Tuning a minibinder against an aspartate carbamoyltransferase regulatory chain

The target is the regulatory chain of aspartate carbamoyltransferase, an enzyme of pyrimidine synthesis, from a DPANN archaeon. Its site is an exposed strand flanked by short helices and loops.

Target sequence: MTDDEKIIGYIENGIVIDHIPQGRVWQIVELLHLNDPMRYEGGIFSLGDGYESRKVGKKGILKVEGVSLRKNDIDLVALVAKEATISEIENGRIKQKYDAEIPEVLDGVVNCPNLNCITNDETQRVMSKIYSGDDLFMCHYCRSEFGEDKIKFLGGK

Starting binder, 63 residues: FDRPTRSLETDDFEVDLYVDNDDLDEADEVTLRLPTPDGEEPFPVPSPEDSSVRFELIIRYRA

This is the structural model for those sequences.
């Protein structure tokens, strides 16, 4: 068995994130800090894009072995890979499989890009609340509408 | 993919990039910033918007 076959088709314990929209793989690297050794101990990450063997054509895939993703990390994936499928693998078997879904309400996950918003005023200490729709986000408090290119995540960047 | 197109090894991790298209000079590229003991090292990878390029990036953290 070659190393390529182990990386692509087999993980013992971890997570497979499949059906990542083409063009989002490198964004996931930055959002999950996959290039930060202080964040992950002993883990193996395999990221591919442009796969042709999948039913739906050109898509990316992320395999994470040896570490677990936090709930906040899963939420971040759903924000950038809305149609992704998540498979949790335990002892070489799929324990759970589900589609990534962006919550309609994002509490404390995404900053409001309006610097005048009450949630960005340090004296108010109001947690962000962002509504998500089809490619459009809106702040609960200031009602600013913005696209995903304006999103700034809490706890990351 | 028999051998990596680009590799970076540090005390903390190994990074291997495998690209199906051998002519990376014609592919659009973006740059990952990889932390090293001396700062950040640029690591060019294919642009994710170039649909003609199939690639795989493997990051292994040292335990």
């Amino acid at each position: 068995m070659t190393d390529d076959e182990k990386i692509i088709g087999y993980i013992e314990n971890g997570i497979v994130i499949d059906h990542i929209p083409q063009g989002r793989v490198w964004q996931i690297v930055e959002l999950l800090h996959l290039n930060d050794p202080m964040r992950y101990e002993g883990g193996i990450f395999s990221l591919g894009d442009g796969y042709e063997s999948r039913k739906v054509g050109k898509k990316g895939i992320l395999k994470v072995e040896g570490v677990s993703l936090r709930k906040n990390d899963i939420d971040l994936v759903a924000l950038v890979a809305k149609e992704a499928t998540i498979s949790e693998i335990e002892n070489g078997r799929i324990k759970q499989k589900y589609d990534a879904e962006i919550p309609e309400v994002l509490d404390g996950v995404v900053n409001c890009p309006n610097l005048n918003c009450i949630t960005n005023d340090e004296t108010q200490r109001v947690m962000s609340k962002i509504y998500s729709g089809d490619d459009l986000f809106m702040c609960h408090y200031c009602r600013s509408e913005f696209g995903e290119d304006k999103i700034k995540f809490l706890g990351g960047k | 993919f028999d051998r990596p197109t680009r590799s970076l090894e540090t005390d903390d991790f190994e990074v291997d990039l495998y690209v199906d298209n051998d002519d990376l000079d014609e592919a659009d590229e973006v740059t990952l910033r990889l932390p090293t003991p001396d700062g950040e090292e640029p690591f060019p990878v294919p642009s994710p918007e170039d649909s003609s390029v199939r690639f795989e990036l493997i990051i292994r953290y040292r335990a």

The binder's fifth strand pairs with the target strand through backbone hydrogen bonds, from binder F55, L57, I59 and Y61 to target D49, L47, F45 and G43 respectively. Other binder side chains cover target W26 and the stretch from L34 to P37. All structures and effects here come from a prediction model, and real binding may differ.

With P48→L and E56→W, the binder's predicted affinity holds steady. On the fifth strand, W56 gives up a hydrogen bond to target S46, makes one to Y51 and lies against I8, L47 and I61. In the preceding loop, L48 still covers target G23 and W26, but its backbone bond shifts from G23 to Q22. The extra contact brings no clear gain, and the starting design remains the current lead.

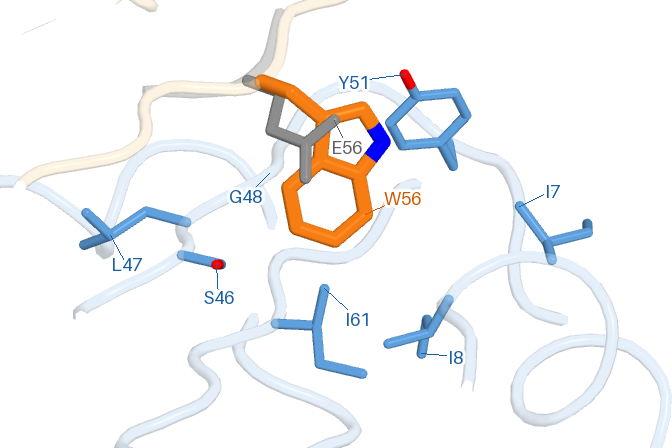
E56→W near target I8, S46, L47 and Y51, with the old side chain gray, the new one orange and target residues blue. In every panel, a dashed line is a polar contact in that particular model; the description keeps to bonds found in a majority of the models.

With R33→V and A63→P, the binder is predicted to outperform the current lead, and both mutations are kept. On the third strand, V33 loses a backbone bond to target N35, while terminal P63 only grazes E41 and G42. Binder Y61 gains a bond to the target H33 backbone but stops resting on D36. Valine suits strands and proline restricts the backbone, so the benefit may lie in stiffening the binder.

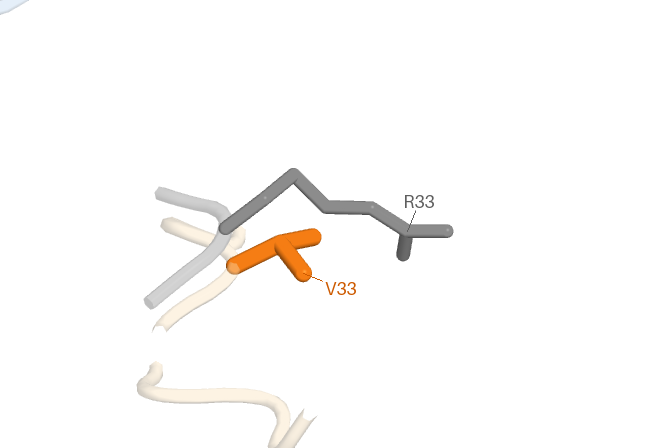
R33→V, with no target residue close enough to draw.

The I59→M, Y61→I variant is expected to bind about as well as the current lead, which stays. M59 moves from target L34 to P37. I61 cannot make tyrosine's hydrogen bonds to the target backbone, but still covers P37, Y40, G42 and F45. Both strand bonds survive, suggesting that hydrophobic cover can suffice here.

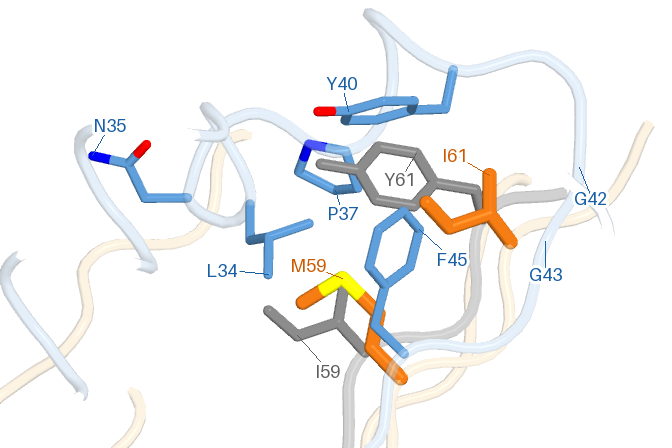
Y61→I and I59→M among target L34, P37, Y40 and F45.

For I59→V with Y61→Q, the predicted binding outlook is strongly negative. The model cannot place this variant reliably, so its contacts are unknown. Valine shortens the side chain that reached target L34, and glutamine replaces the ring lying on P37, Y40 and F45. Together they probably leave too little hydrophobic cover.

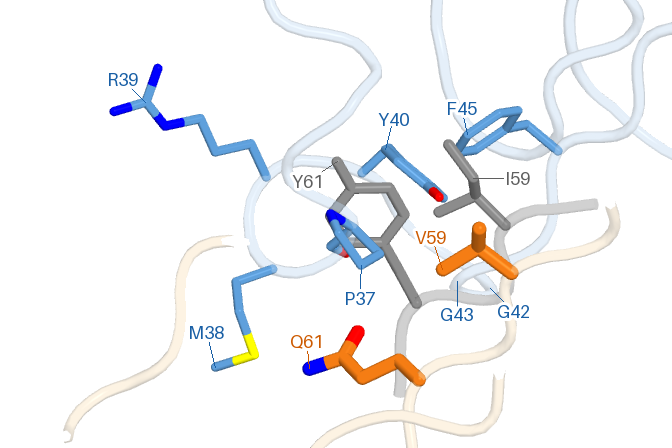
Y61→Q and I59→V near target P37, Y40 and F45.

Carrying L34→F and E56→D, the binder is predicted to bind better and becomes the current lead. On the third strand, F34 rests on target N35 as leucine did. The shorter D56 hydrogen-bonds to target Y51 instead of S46, and binder R54 also bonds to Y51. Binder L57 and I58 settle against target L47 and S46, although a few contacts around target H33 to P37 are lost. A snugger strand pairing may explain the gain, but neither mutation is tested alone.

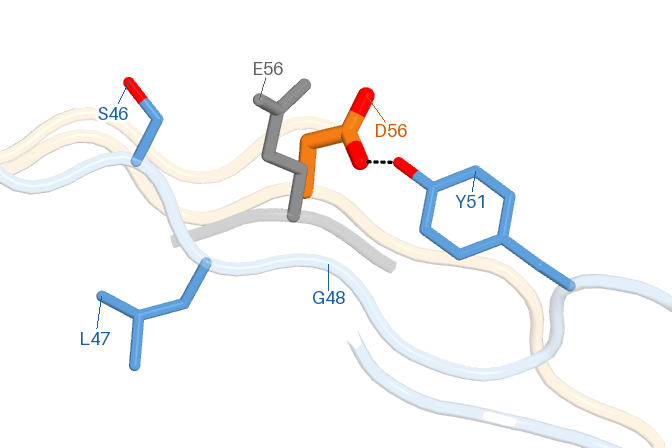
E56→D beside target S46, L47, G48 and Y51.

Predicted affinity for the R54→L, Y61→V variant goes down, so it is set aside. Loop residue L54 still touches target Y51 but loses the hydrogen bond. V61 keeps the strand pairing and contact with target P37, Y40 and F45, yet cannot bond to the L34 and D36 backbone. Since isoleucine is tolerated without those bonds, valine's smaller size or the change at 54 may be responsible.

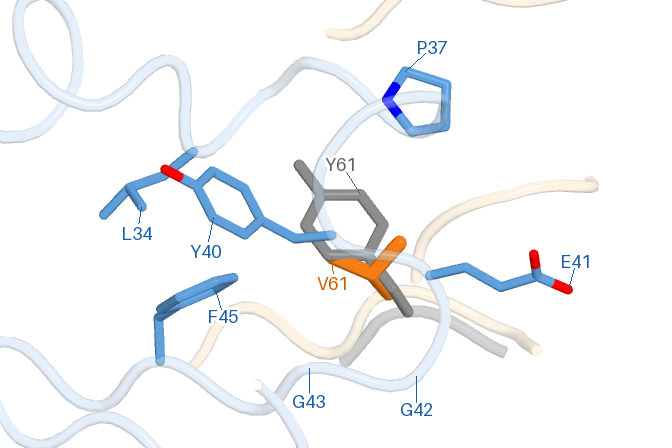
Y61→V near target L34, P37, Y40 and F45.

With D11→P, A27→S, V30→I and S51→T, predicted affinity rises, and all four are carried forward. Loop residues 11 and 27 have no steady target contact before or after. The longer I30, on the third strand, packs against target W26, which valine only brushed. Loop residue T51 turns glancing contacts into backbone hydrogen bonds with target Q22 and K58. These last two mutations are the likeliest contributors.

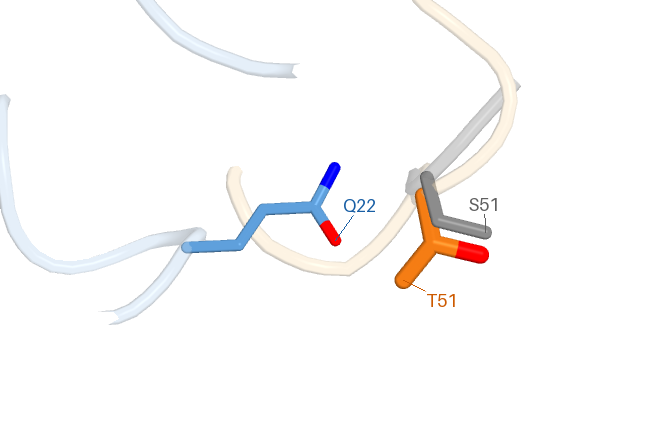
S51→T beside target Q22.

With P48→G and Y61→L, the binder is modelled to perform like the current lead, which is retained. G48 largely lets go of target G23 and W26. L61 loses the bonds to the target L34 and D36 backbone but keeps the strand pairing and covers P37 and Y40. Again, a sizeable aliphatic side chain seems able to stand in for tyrosine.

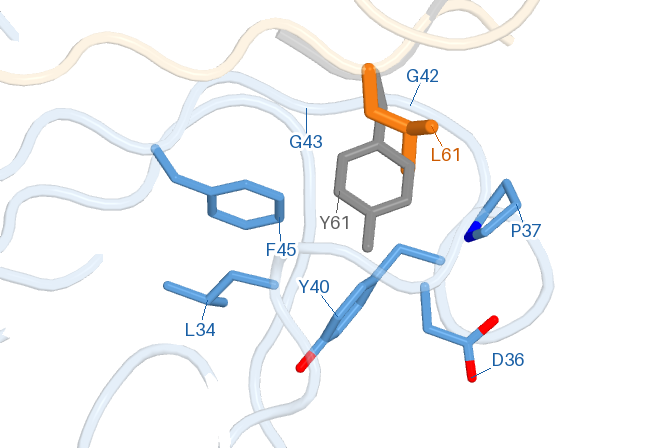
Y61→L near target D36, P37, Y40 and F45.

The Y18→F, I30→M, F55→L, I59→V variant is predicted to bind far worse. Position 18 stays off the interface, and M30 still meets target W26. However, L55 loses phenylalanine's contact with target V25, and V59 no longer packs against L34 or F45. Both keep their strand bonds, which suggests that backbone pairing needs support from side chains that fill the space beside it.

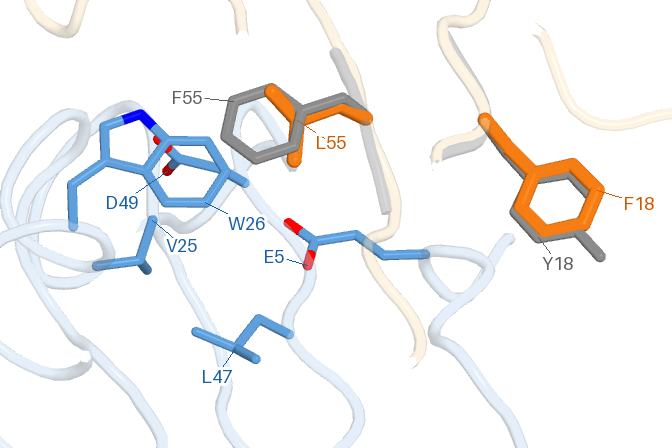
F55→L and Y18→F, with target V25, W26, L47 and D49.

For F13→S, F34→K, I58→L and Y61→R, the computed outlook is strongly negative, with no dependable binding arrangement. In the current lead, the three aromatic rings cover the target from N35 to Y40, and I58 touches S46. Replacing those rings with polar or charged groups plausibly strips this patch of its cover.

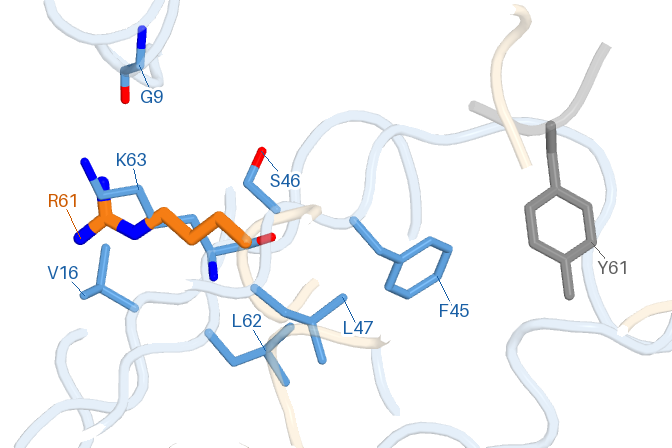
Y61→R laid onto the earlier design's pose, near target F45, S46 and L47.

Carrying F1→L, F13→M, L57→R and R60→Q, the binder is expected to bind far worse, and its position becomes uncertain. Residue 1 has no steady contact in the current lead, while F13 rests on target P37 and R60 on I44. The main suspect is R57, which puts a charge where leucine sits against the hydrophobic target W26 and L47.

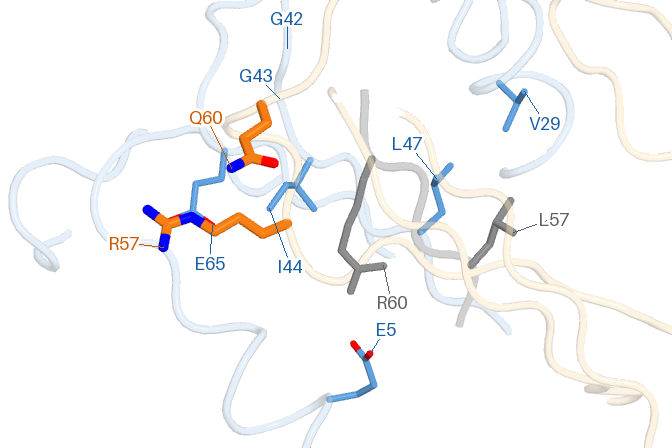
L57→R and R60→Q laid onto the earlier design's pose, near target V29, I44 and L47.

Predicted affinity for the V53→S, D56→F variant goes down. Loop position 53 only skims the target either way. F56 gains contact with target I7, S46 and L47 but loses its side-chain bond to Y51, although the binder F55 backbone picks one up. Glutamate, tryptophan and aspartate at 56 all offer a hydrogen bond, so polar capacity may matter more here than bulk.

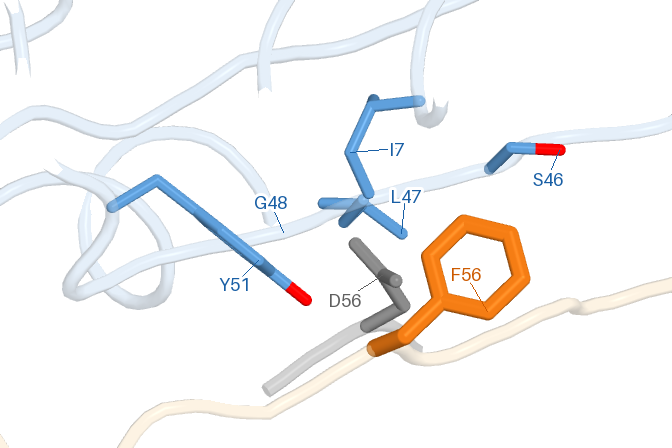
D56→F near target I7, S46, L47 and Y51.

With F34→M, R54→Q, L57→M and Y61→P, predicted affinity falls sharply, and no reliable complex emerges. The original residues touch target N35, Y51, W26 and P37, respectively. Proline lacks the backbone NH used in strand pairing, so P61 may undo the link to target G43, though the other mutations could contribute.

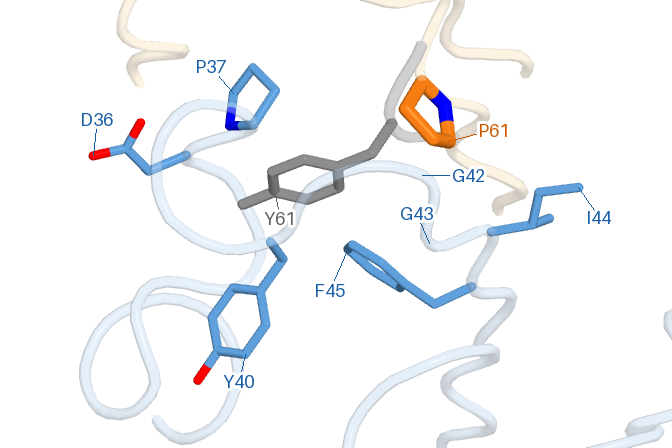
Y61→P near target P37, Y40, G43 and F45.

With D16→E and P42→R, the binder is predicted to outperform the current lead and replaces it. These positions, on the second and fourth strands, make no steady target contact before or after. Binder L32 shifts from target W26 to N35, but the contacts do not explain the gain. Removing a proline from a strand might steady the fold.

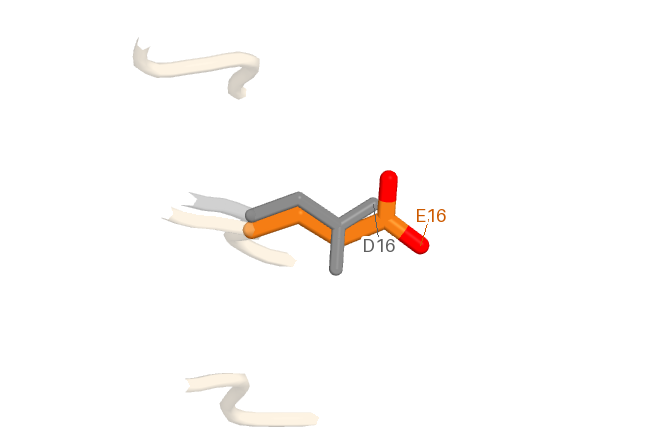
D16→E, with no target residue near enough to show.

The F13→R, I59→Y variant is expected to bind far worse and has no trustworthy pose. Arginine replaces the second-strand ring that covers target P37, and tyrosine brings a bulky, polar-tipped ring to where isoleucine meets F45. Either could disturb this hydrophobic patch.

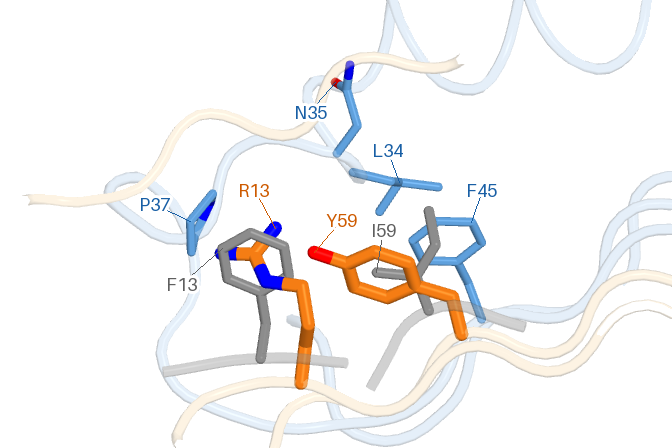
I59→Y and F13→R near target L34, N35, P37 and F45.

For L57→A with I59→R, the predicted outlook is strongly negative, and the model finds no convincing placement. Alanine is probably too short to reach target W26 and L47, while arginine brings a charge next to F45.

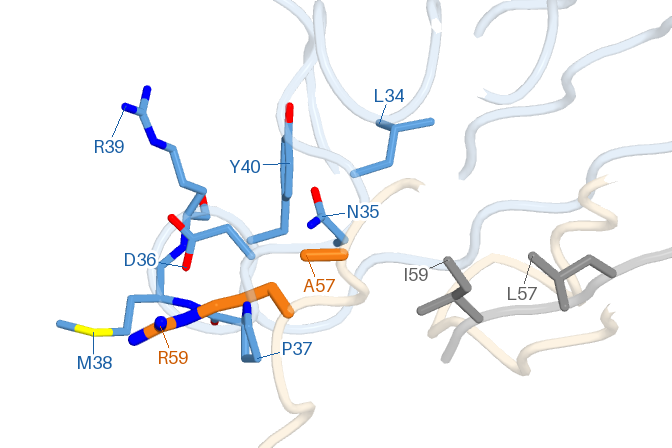
L57→A and I59→R laid onto the earlier design's pose, near target L34 to Y40.

Carrying P35→F and L57→S, the binder is predicted to bind far worse, again without a settled pose. Third-strand P35 only brushes target N35 to P37, while small, polar serine removes leucine's cover of W26 and L47. Every replacement of L57 fares badly, pointing to a need for leucine's shape, although each comes with other mutations.

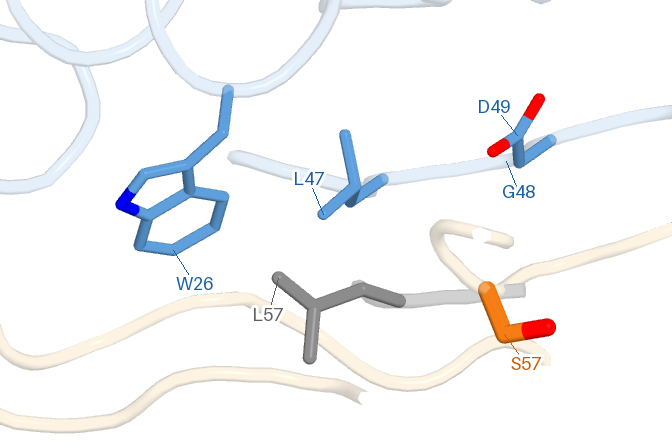
L57→S near target W26, L47 and D49.

Predicted affinity for the I59→W, R62→N variant goes down, and the current lead stands. Position 62 barely meets the target either way. W59 adds contact with target L34 and L47 and bonds to the L34 backbone. However, binder F13 leaves target P37, L57 leaves L47 and P63 leaves G42, so the large ring seems to crowd out its neighbours.

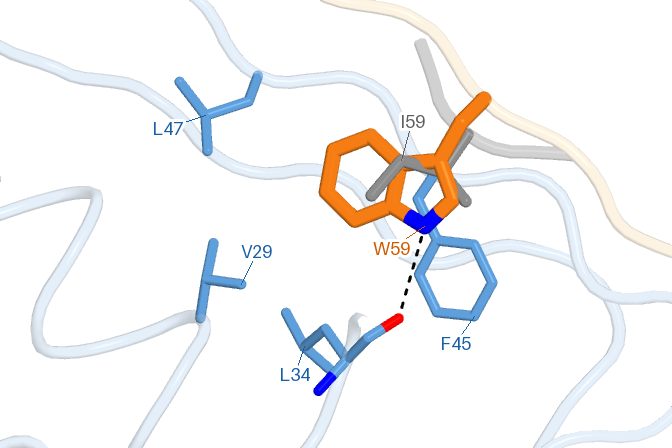
I59→W among target V29, L34, F45 and L47.

The best design carries D11→P, D16→E, A27→S, V30→I, R33→V, L34→F, P42→R, S51→T, E56→D and A63→P. It is predicted to bind far better than the start, with a confidently modelled interface.

Best design: FDRPTRSLETPDFEVELYVDNDDLDESDEITLVFPTPDGEERFPVPSPEDTSVRFDLIIRYRP

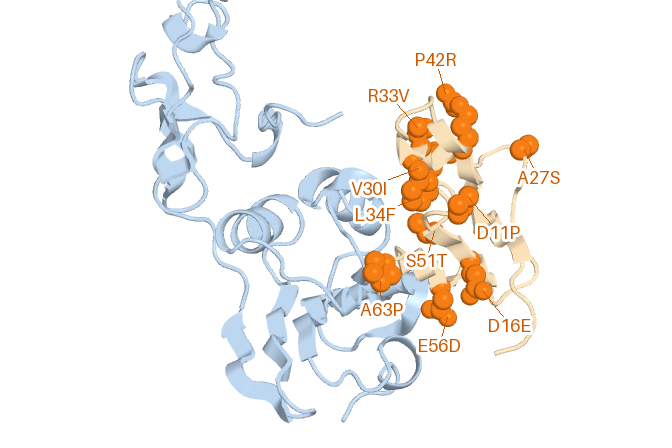
The final complex, with the target pale blue, the binder pale orange and side chains that differ from the start as orange spheres.

Against this target, the predictions favor an intact binder strand pairing through positions 55, 57, 59 and 61, backed by well-fitted hydrophobic side chains. That means phenylalanine at 55, leucine at 57, a medium-sized isoleucine or methionine at 59, and tyrosine, isoleucine or leucine at 61. Around this strand, they favor I30 against target W26, aromatic rings at 13 and 34 over target N35 and P37, a small hydrogen-bonding residue at 56 facing target Y51, and T51 beside target Q22 and K58.

Because the mutations come in groups, these preferences are inferences. The predictions weigh against charged or small polar residues at the hydrophobic positions, proline in the pairing strand, shrinking 55 and 59 together, and large rings at 59.